User: The target is a RidA family protein from Candidatus Bipolaricaulota: MNGKRKAIVPPGIHTAGPYSPAIRAGDFLFVSGQIPVGPSGELVRGGIEDQARQCLENLRAVLSAAGADFPHLVKVTIYLTDMGDFDAVNRIYAEYFDLEPPARACVQVGALPKGARLEIEALAYLGD

The starting design is a 64-residue minibinder: NKFLVRNANVFMEHVEQGIKEGSLDERTIKRAIRTLKRYVRRFKKKGLDTSKLEKLIKELEALL

In silico complex, binder last:
């Protein structure tokens, strides 16, 4: 077993597919893309802001399972199905960062799992 | 500043759940302590009460 590689699985996360919620490898945490599913495993109802908040809370749960939080993020990629949602997503995103936000990309894609309107993928640095 | 307190509280809730479930390995516990200490410094700079944060830090230290 590679002693520096470990799956991080937060309580209550639905990961029925062939992937880990995150992998800790050395000083890095690679976080799987988060879509706006709630505890039931279904997309939350509501508009893009409700979905953005659910994605970010799902991301927080994964980070917390590794003892980390949003300041540990060094890279975020936001996938949108409609770039017209960019400003609304930004308003919610800003609630989670106050200083030195991570490097970020935002791109429009043709579709996301379960018909999600956004997905957030992240990388954290856990080094001293 | 309202987001600082909210974010700290939600982080503490996740850590407390991990303690309750026994799901935190030693490396995760040490990381969580450092994250909480960062929040303590931020709260002190803003004149906010740090007692809940410091209590949780002590609980985590007892698990090491």
């Amino acid at each position: 077993m590679n002693g520096k590689r470990k799956a991080i699985v937060p309580p209550g996360i639905h990961t029925a597919g062939p992937y880990s919620p995150a992998i800790r490898a050395g000083d890095f945490l690679f976080v799987s893309g988060q879509i706006p599913v709630g505890p039931s495993g279904e997309l939350v109802r509501g508009g893009i802001e409700d979905q953005a908040r659910q994605c970010l809370e799902n991301l927080r749960a994964v980070l917390s399972a590794a003892g980390a939080d949003f300041p540990h993020l060094v890279k975020v990629t936001i996938y949108l199905t409609d770039m017209g949602d960019f400003d609304a997503v930004n308003r919610i995103y800003a609630e989670y960062f106050d200083l030195e936000p991570p490097a970020r990309a935002c791109v429009q894609v043709g579709a996301l799992p379960k018909g999600a309107r956004l997905e957030i993928e992240a990388l954290a640095y856990l080094g001293d | 500043n309202k987001f600082l307190v909210r974010n700290a509280n939600v982080f503490m809730e996740h850590v407390e759940q991990g303690i309750k479930e026994g799901s935190l390995d030693e490396r995760t516990i040490k990381r969580a302590i450092r994250t909480l200490k960062r929040y303590v410094r931020r709260f002190k700079k803003k004149g906010l009460d740090t007692s809940k944060l410091e209590k949780l830090i002590k609980e985590l230290e007892a698990l090491l």

How does it sit?

Reply: All structures and binding outcomes here are computed predictions, and none has been measured. The binder's first helix lies against target R60, S64 and E95. Its second crosses the target loop from G67 to D69, and D25, in the binder's connecting loop, forms salt bridges with target K6 and R24. Each variant mutates the running best, initially this design, and is compared with it.

User: Binder F11 rests against target S64, G67 and D69. What does F11Y do to binding?

Reply: Predicted binding weakens, so the mutation is dropped. No reliable pose emerges, though the added hydroxyl may be costly to bury.

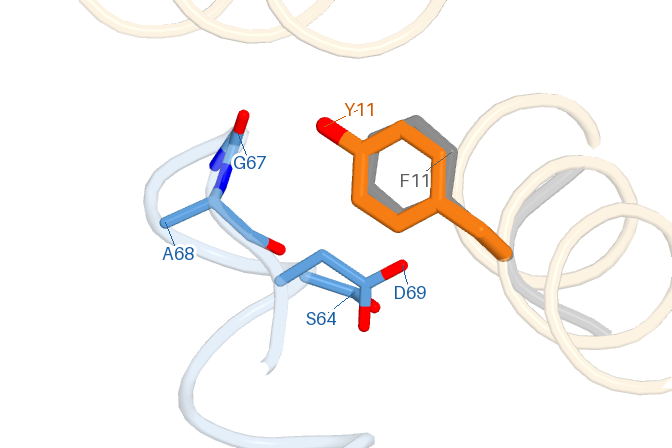
F11Y overlaid on the earlier pose, with the old side chain gray, the new one orange, and target S64 and G67 to D69 blue. Each close-up shows one of several predicted models, with close polar atoms joined by dashes; the description keeps to bonds found in a majority of the models.

User: Binder F3 lies against target E95. Does F3H gain affinity?

Reply: No, predicted affinity is about the same, and F3 stays. Histidine also rests on target E95, so one ring apparently substitutes for the other.

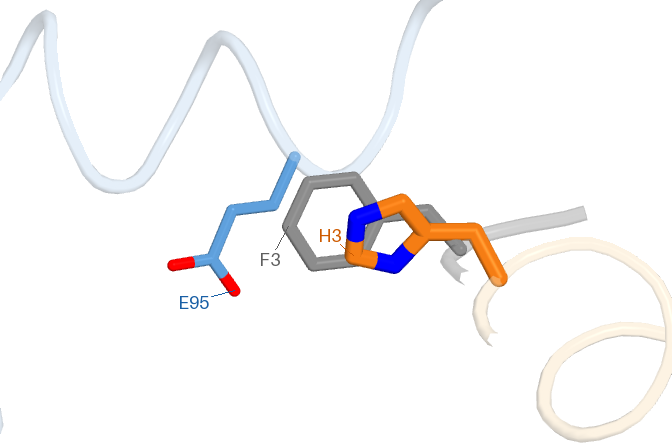
F3H beside target E95.

User: Binder T35 hydrogen-bonds to the backbone of target G67. Is binding diminished in the T35Q variant?

Reply: Yes, it is predicted to be, so T35 stays. The variant cannot be placed confidently; glutamine may be too long to make that bond.

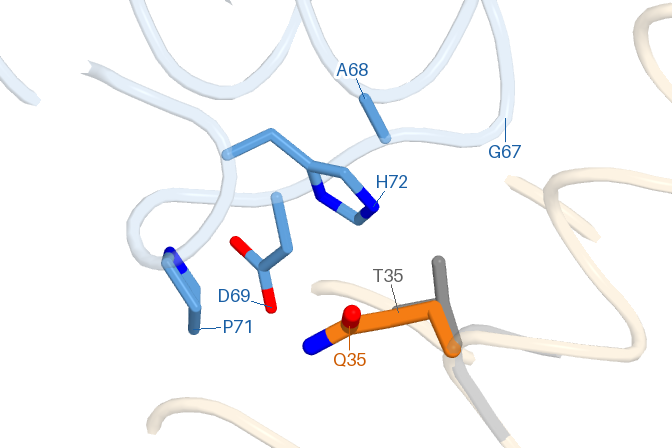
T35Q overlaid on the earlier pose, near target G67, D69 and H72.

User: Binder F11 touches target S64, G67 and D69, and binder R42 pairs with target D98. What follows from F11L with R42Q?

Reply: Modelled binding becomes weaker, and neither is kept. There is no dependable pose, and losing the ring, the charge or both could be responsible.

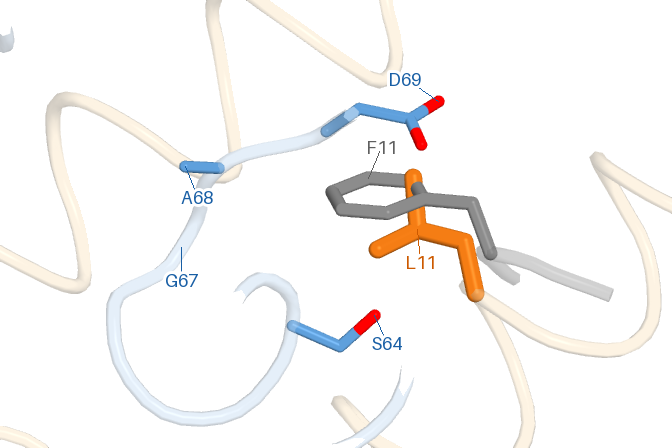
F11L beside target S64 and G67 to D69.

User: Binder E21 sits against target P11. Does E21A raise affinity?

Reply: Yes, predicted affinity improves greatly, making this the running best. Alanine still touches target P11, although binder D25 loses its salt bridge to target K6. A small nonpolar group probably suits the proline ring better than a carboxylate does.

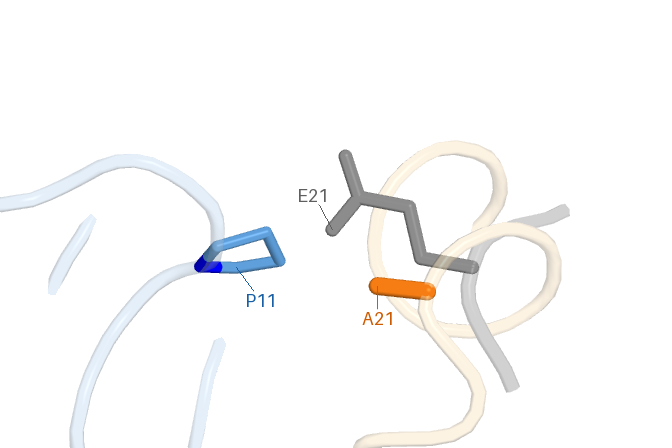
E21A beside target P11.

User: Does F11W, enlarging the ring against target S64, G67 and D69, diminish binding?

Reply: Yes, computed binding falls sharply, and F11 stays. With no trustworthy pose, contacts cannot explain the loss.

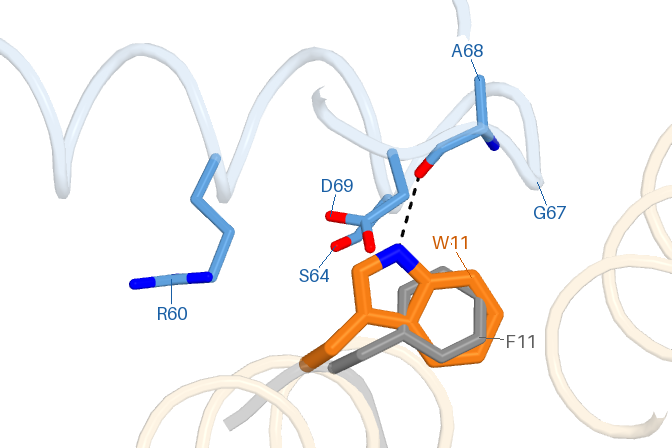
F11W among target R60, S64 and G67 to D69.

User: Binder R27 presses against the like-charged target R24, bonds to the target's G26 backbone and pairs with target D27. What is the consequence of R27Q?

Reply: Binding is expected to weaken, so R27 stays. Glutamine hydrogen-bonds to target R24 but gives up the other two links, and binder R31 loses its bond to target H72. Those losses seem to outweigh any relief from repulsion.

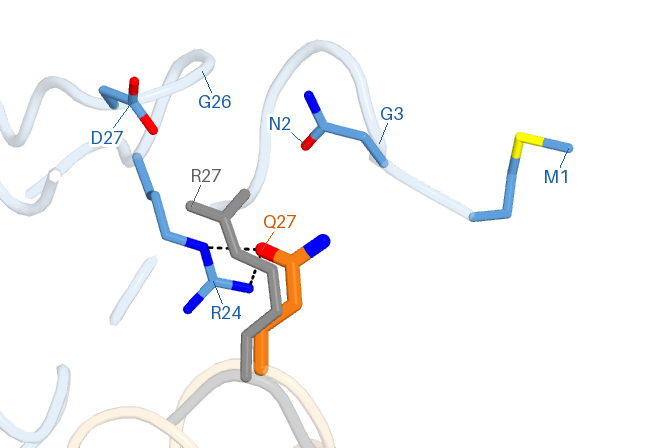
R27Q near target R24, G26 and D27.

User: Does affinity rise with F11T, at the contact with target S64, G67 and D69?

Reply: No, predicted affinity drops steeply, and the mutation is discarded. Its placement is uncertain, but threonine is plausibly too small to cover this patch.

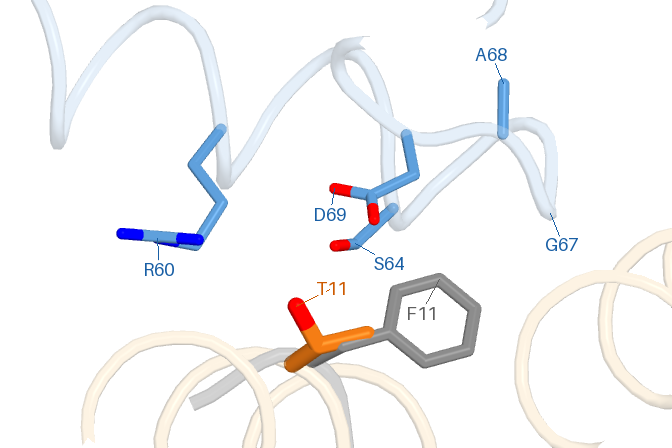
F11T among target R60, S64 and G67 to D69.

User: Binder F11 meets target S64, G67 and D69, while binder R27 meets target R24, G26 and D27. Is binding diminished with F11W and R27Q together?

Reply: Yes, predicted binding declines, and neither is kept. Tryptophan adds contact with target R60 and A68, hydrogen-bonding to the latter's backbone, while binder Q27 again forfeits the links to target G26 and D27. Tryptophan can evidently fit, so bulk alone is unlikely to explain its earlier result.

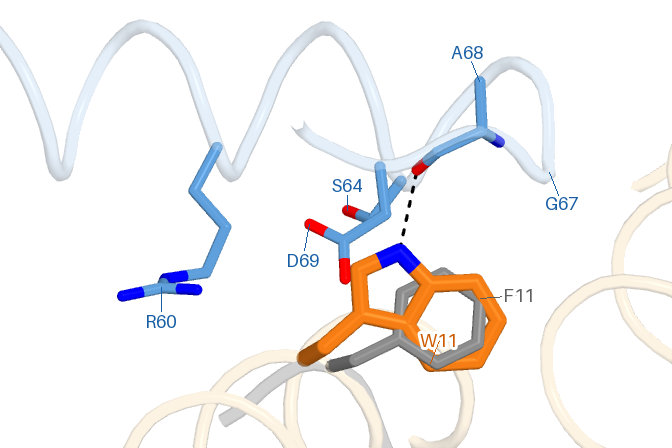
F11W beside target R60, S64 and A68.

User: Binder A21 touches target P11, binder D25 contacts target K6 and R24, and binder R42 pairs with target D98. What do A21P, D25F and R42K do together?

Reply: Modelled binding becomes much weaker, and all are dropped. No reliable pose results. Proline may disrupt the first helix, and phenylalanine cannot form a salt bridge with target R24, but the effects cannot be separated.

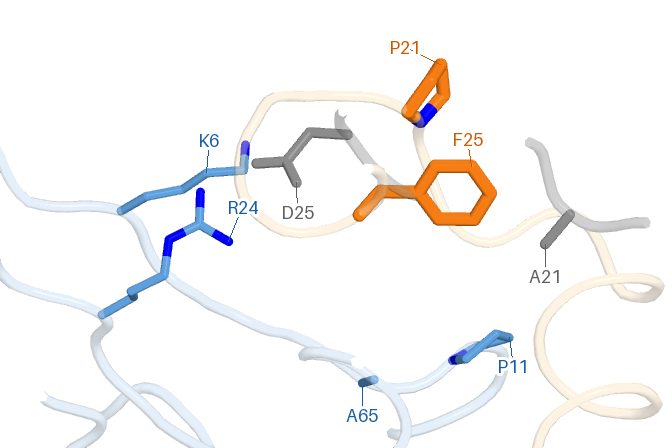
D25F and A21P overlaid on the earlier pose, near target K6, P11 and R24.

User: Binder F3 still lies against target E95. With A21 in place, is F3H a gain-of-affinity mutation?

Reply: Yes, predicted affinity improves, and H3 joins the running best. Histidine only grazes target E95, so the contacts do not explain the gain. Its earlier neutral result suggests that the surrounding sequence matters.

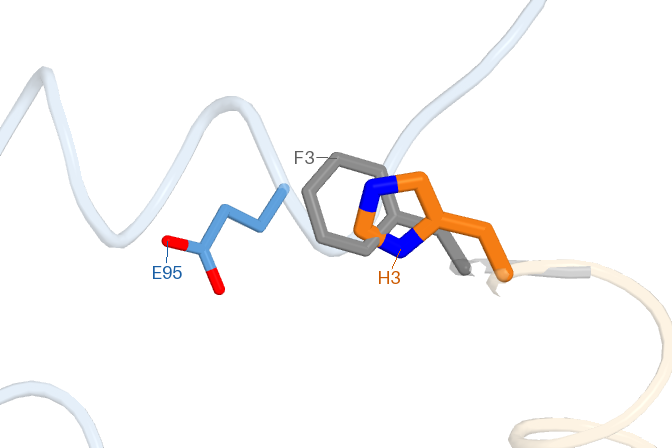
F3H next to target E95.

User: Binder F11 now touches target S64 and G67, while binder T28 bonds to target R24 and rests on target A66. Does F11W with T28V diminish binding?

Reply: Yes, severely in the prediction, and neither is kept. The pose is unresolved. Valine lacks threonine's hydrogen-bonding hydroxyl, but F11W could account for the loss by itself.

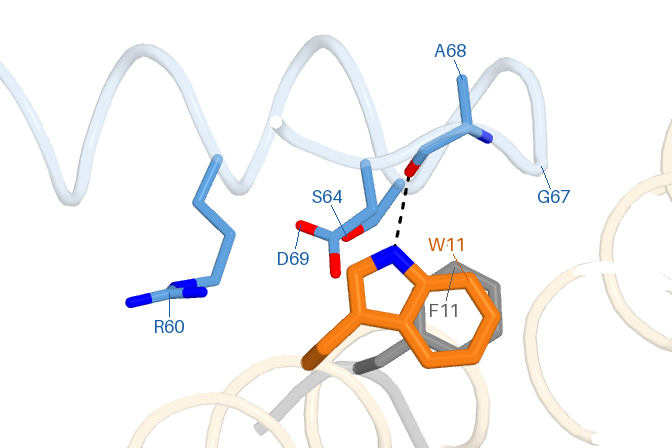
F11W near target S64, G67 and D69.

User: Alongside those F11 and T28 contacts, binder R31 touches target G67, bonds to target H72 and L126, and pairs with target D128. How do F11L, T28W and R31Y affect binding?

Reply: Computed binding is far weaker, so the running best stands. Without a credible pose, lost polar bonds and crowding at binder position 28 are only possible causes.

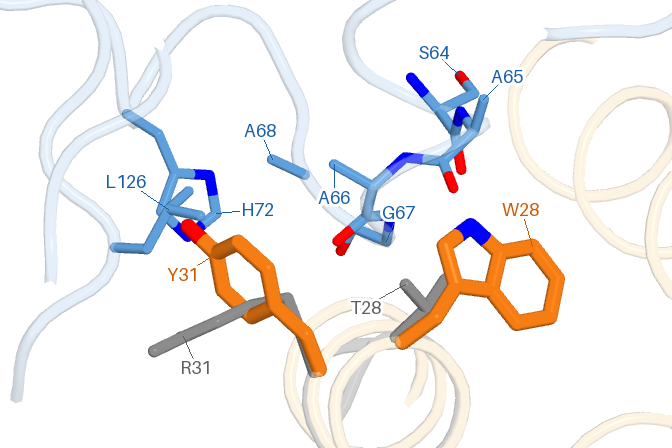
R31Y and T28W overlaid on the earlier pose, near target A66, H72 and L126.

User: Binder F11 rests on target S64 and G67, binder R38 grazes target P71, and binder Y39 hydrogen-bonds to target D69. Do F11W, R38Y and Y39K increase affinity?

Reply: Yes, predicted affinity improves, and all three carry forward. Tryptophan spans target R60, S64 and G67 to D69, bonding to the A68 backbone. Tyrosine lies against target P71, lysine forms a salt bridge with target D69, and binder N7 gains contacts with target R60 and E95. The second-helix mutations may steady a pose that suits tryptophan, though no single mutation can be credited.

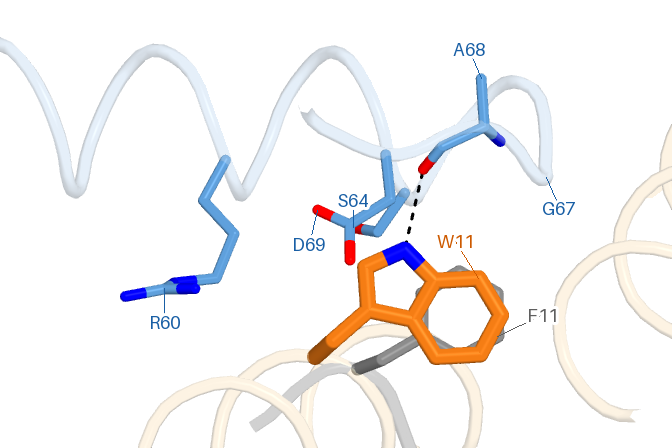
F11W with target R60, S64 and G67 to D69.

User: Binder N7 hydrogen-bonds to target R60 and the target's E95 backbone. Is binding diminished in the N7E variant?

Reply: No, predicted binding is essentially undiminished, but no better, so N7 stays. Glutamate forms a salt bridge with target R60 but loses the backbone bond, and binder R6 loses its pairing with target E57. The changes may roughly cancel.

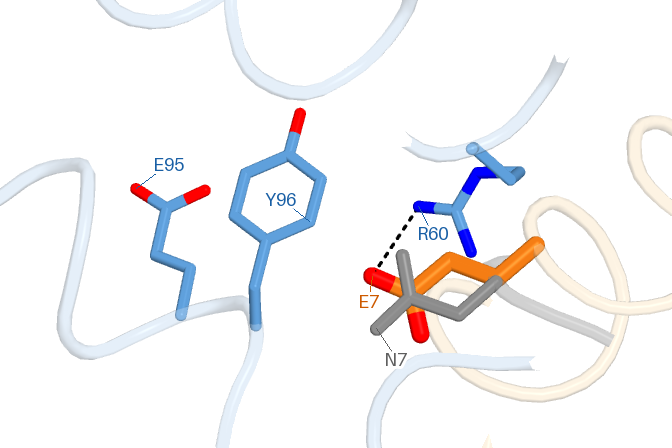
N7E near target R60, E95 and Y96.

User: Binder H14 lies on target R60, A61 and S64, and binder R31 engages target G67, H72, L126 and D128. What comes of H14N with R31G?

Reply: Predicted binding strengthens, and this becomes the running best. Both new residues hardly reach the target. Binder A32 gains a backbone-to-backbone hydrogen bond with target G67, while binder W11 loses contact with that glycine. Smaller side chains may let the second helix settle against the loop, but neither mutation is isolated.

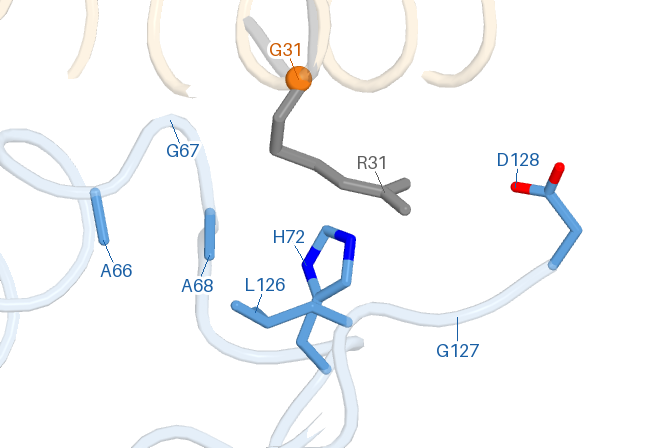
R31G near target G67, H72, L126 and D128.

User: Binder V10 touches target R60, while binder E16 has no consistent target contact. Does V10R with E16Q improve affinity?

Reply: No, computed affinity is about unchanged, and neither is kept. Arginine still lies against target R60, perhaps through its hydrocarbon stem, and glutamine finds no lasting partner.

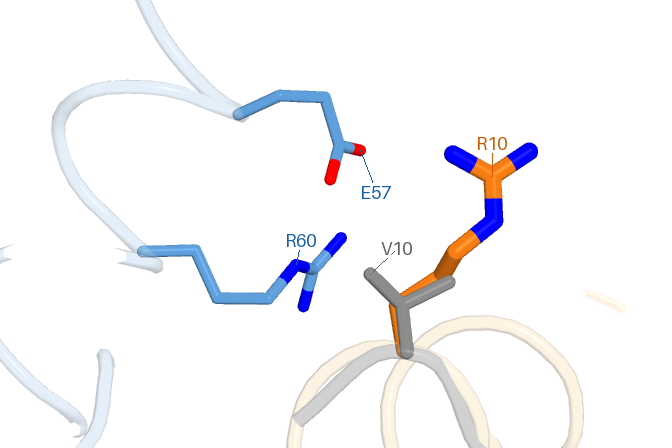
V10R beside target E57 and R60.

User: Which design is best overall?

Reply: The one carrying F3H, F11W, H14N, E21A, R31G, R38Y and Y39K, predicted to bind far better than the start, with a confidently modelled interface: NKHLVRNANVWMENVEQGIKAGSLDERTIKGAIRTLKYKVRRFKKKGLDTSKLEKLIKELEALL

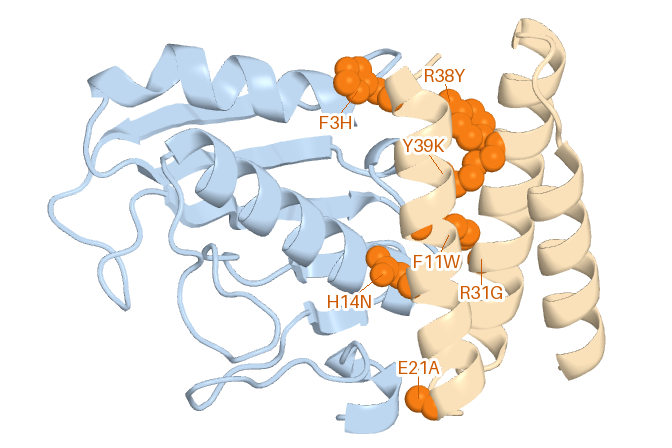
The final complex, with the target pale blue, the binder pale orange and side chains that differ from the start as orange spheres.

User: What does this target want from a binder?

Reply: The predictions favor a close fit to the target's G67 to D69 loop, with binder W11, A32 and T35 hydrogen-bonding to its backbone. Binder position 11 does best with phenylalanine or tryptophan, the latter coming out ahead only alongside Y38 on target P71 and K39 at target D69.

Around that center, they favor small, nonpolar A21 against target P11. The best design also keeps binder D25 and T28 as polar partners for target R24, binder N7 and V10 against target R60, and arginines at binder positions 27, 34 and 42 opposite target D27, D128 and D98. Binder H3 helps in one setting, and the smaller N14 and G31 help as a pair despite giving up contacts.

On the binder, the predictions disfavor tyrosine or threonine at 11, glutamate at 21, and glutamine at 27 or 35. Leucine at 11, proline at 21 and hydrophobic replacements at 25 or 28 also look risky, though that evidence comes only from combined mutations.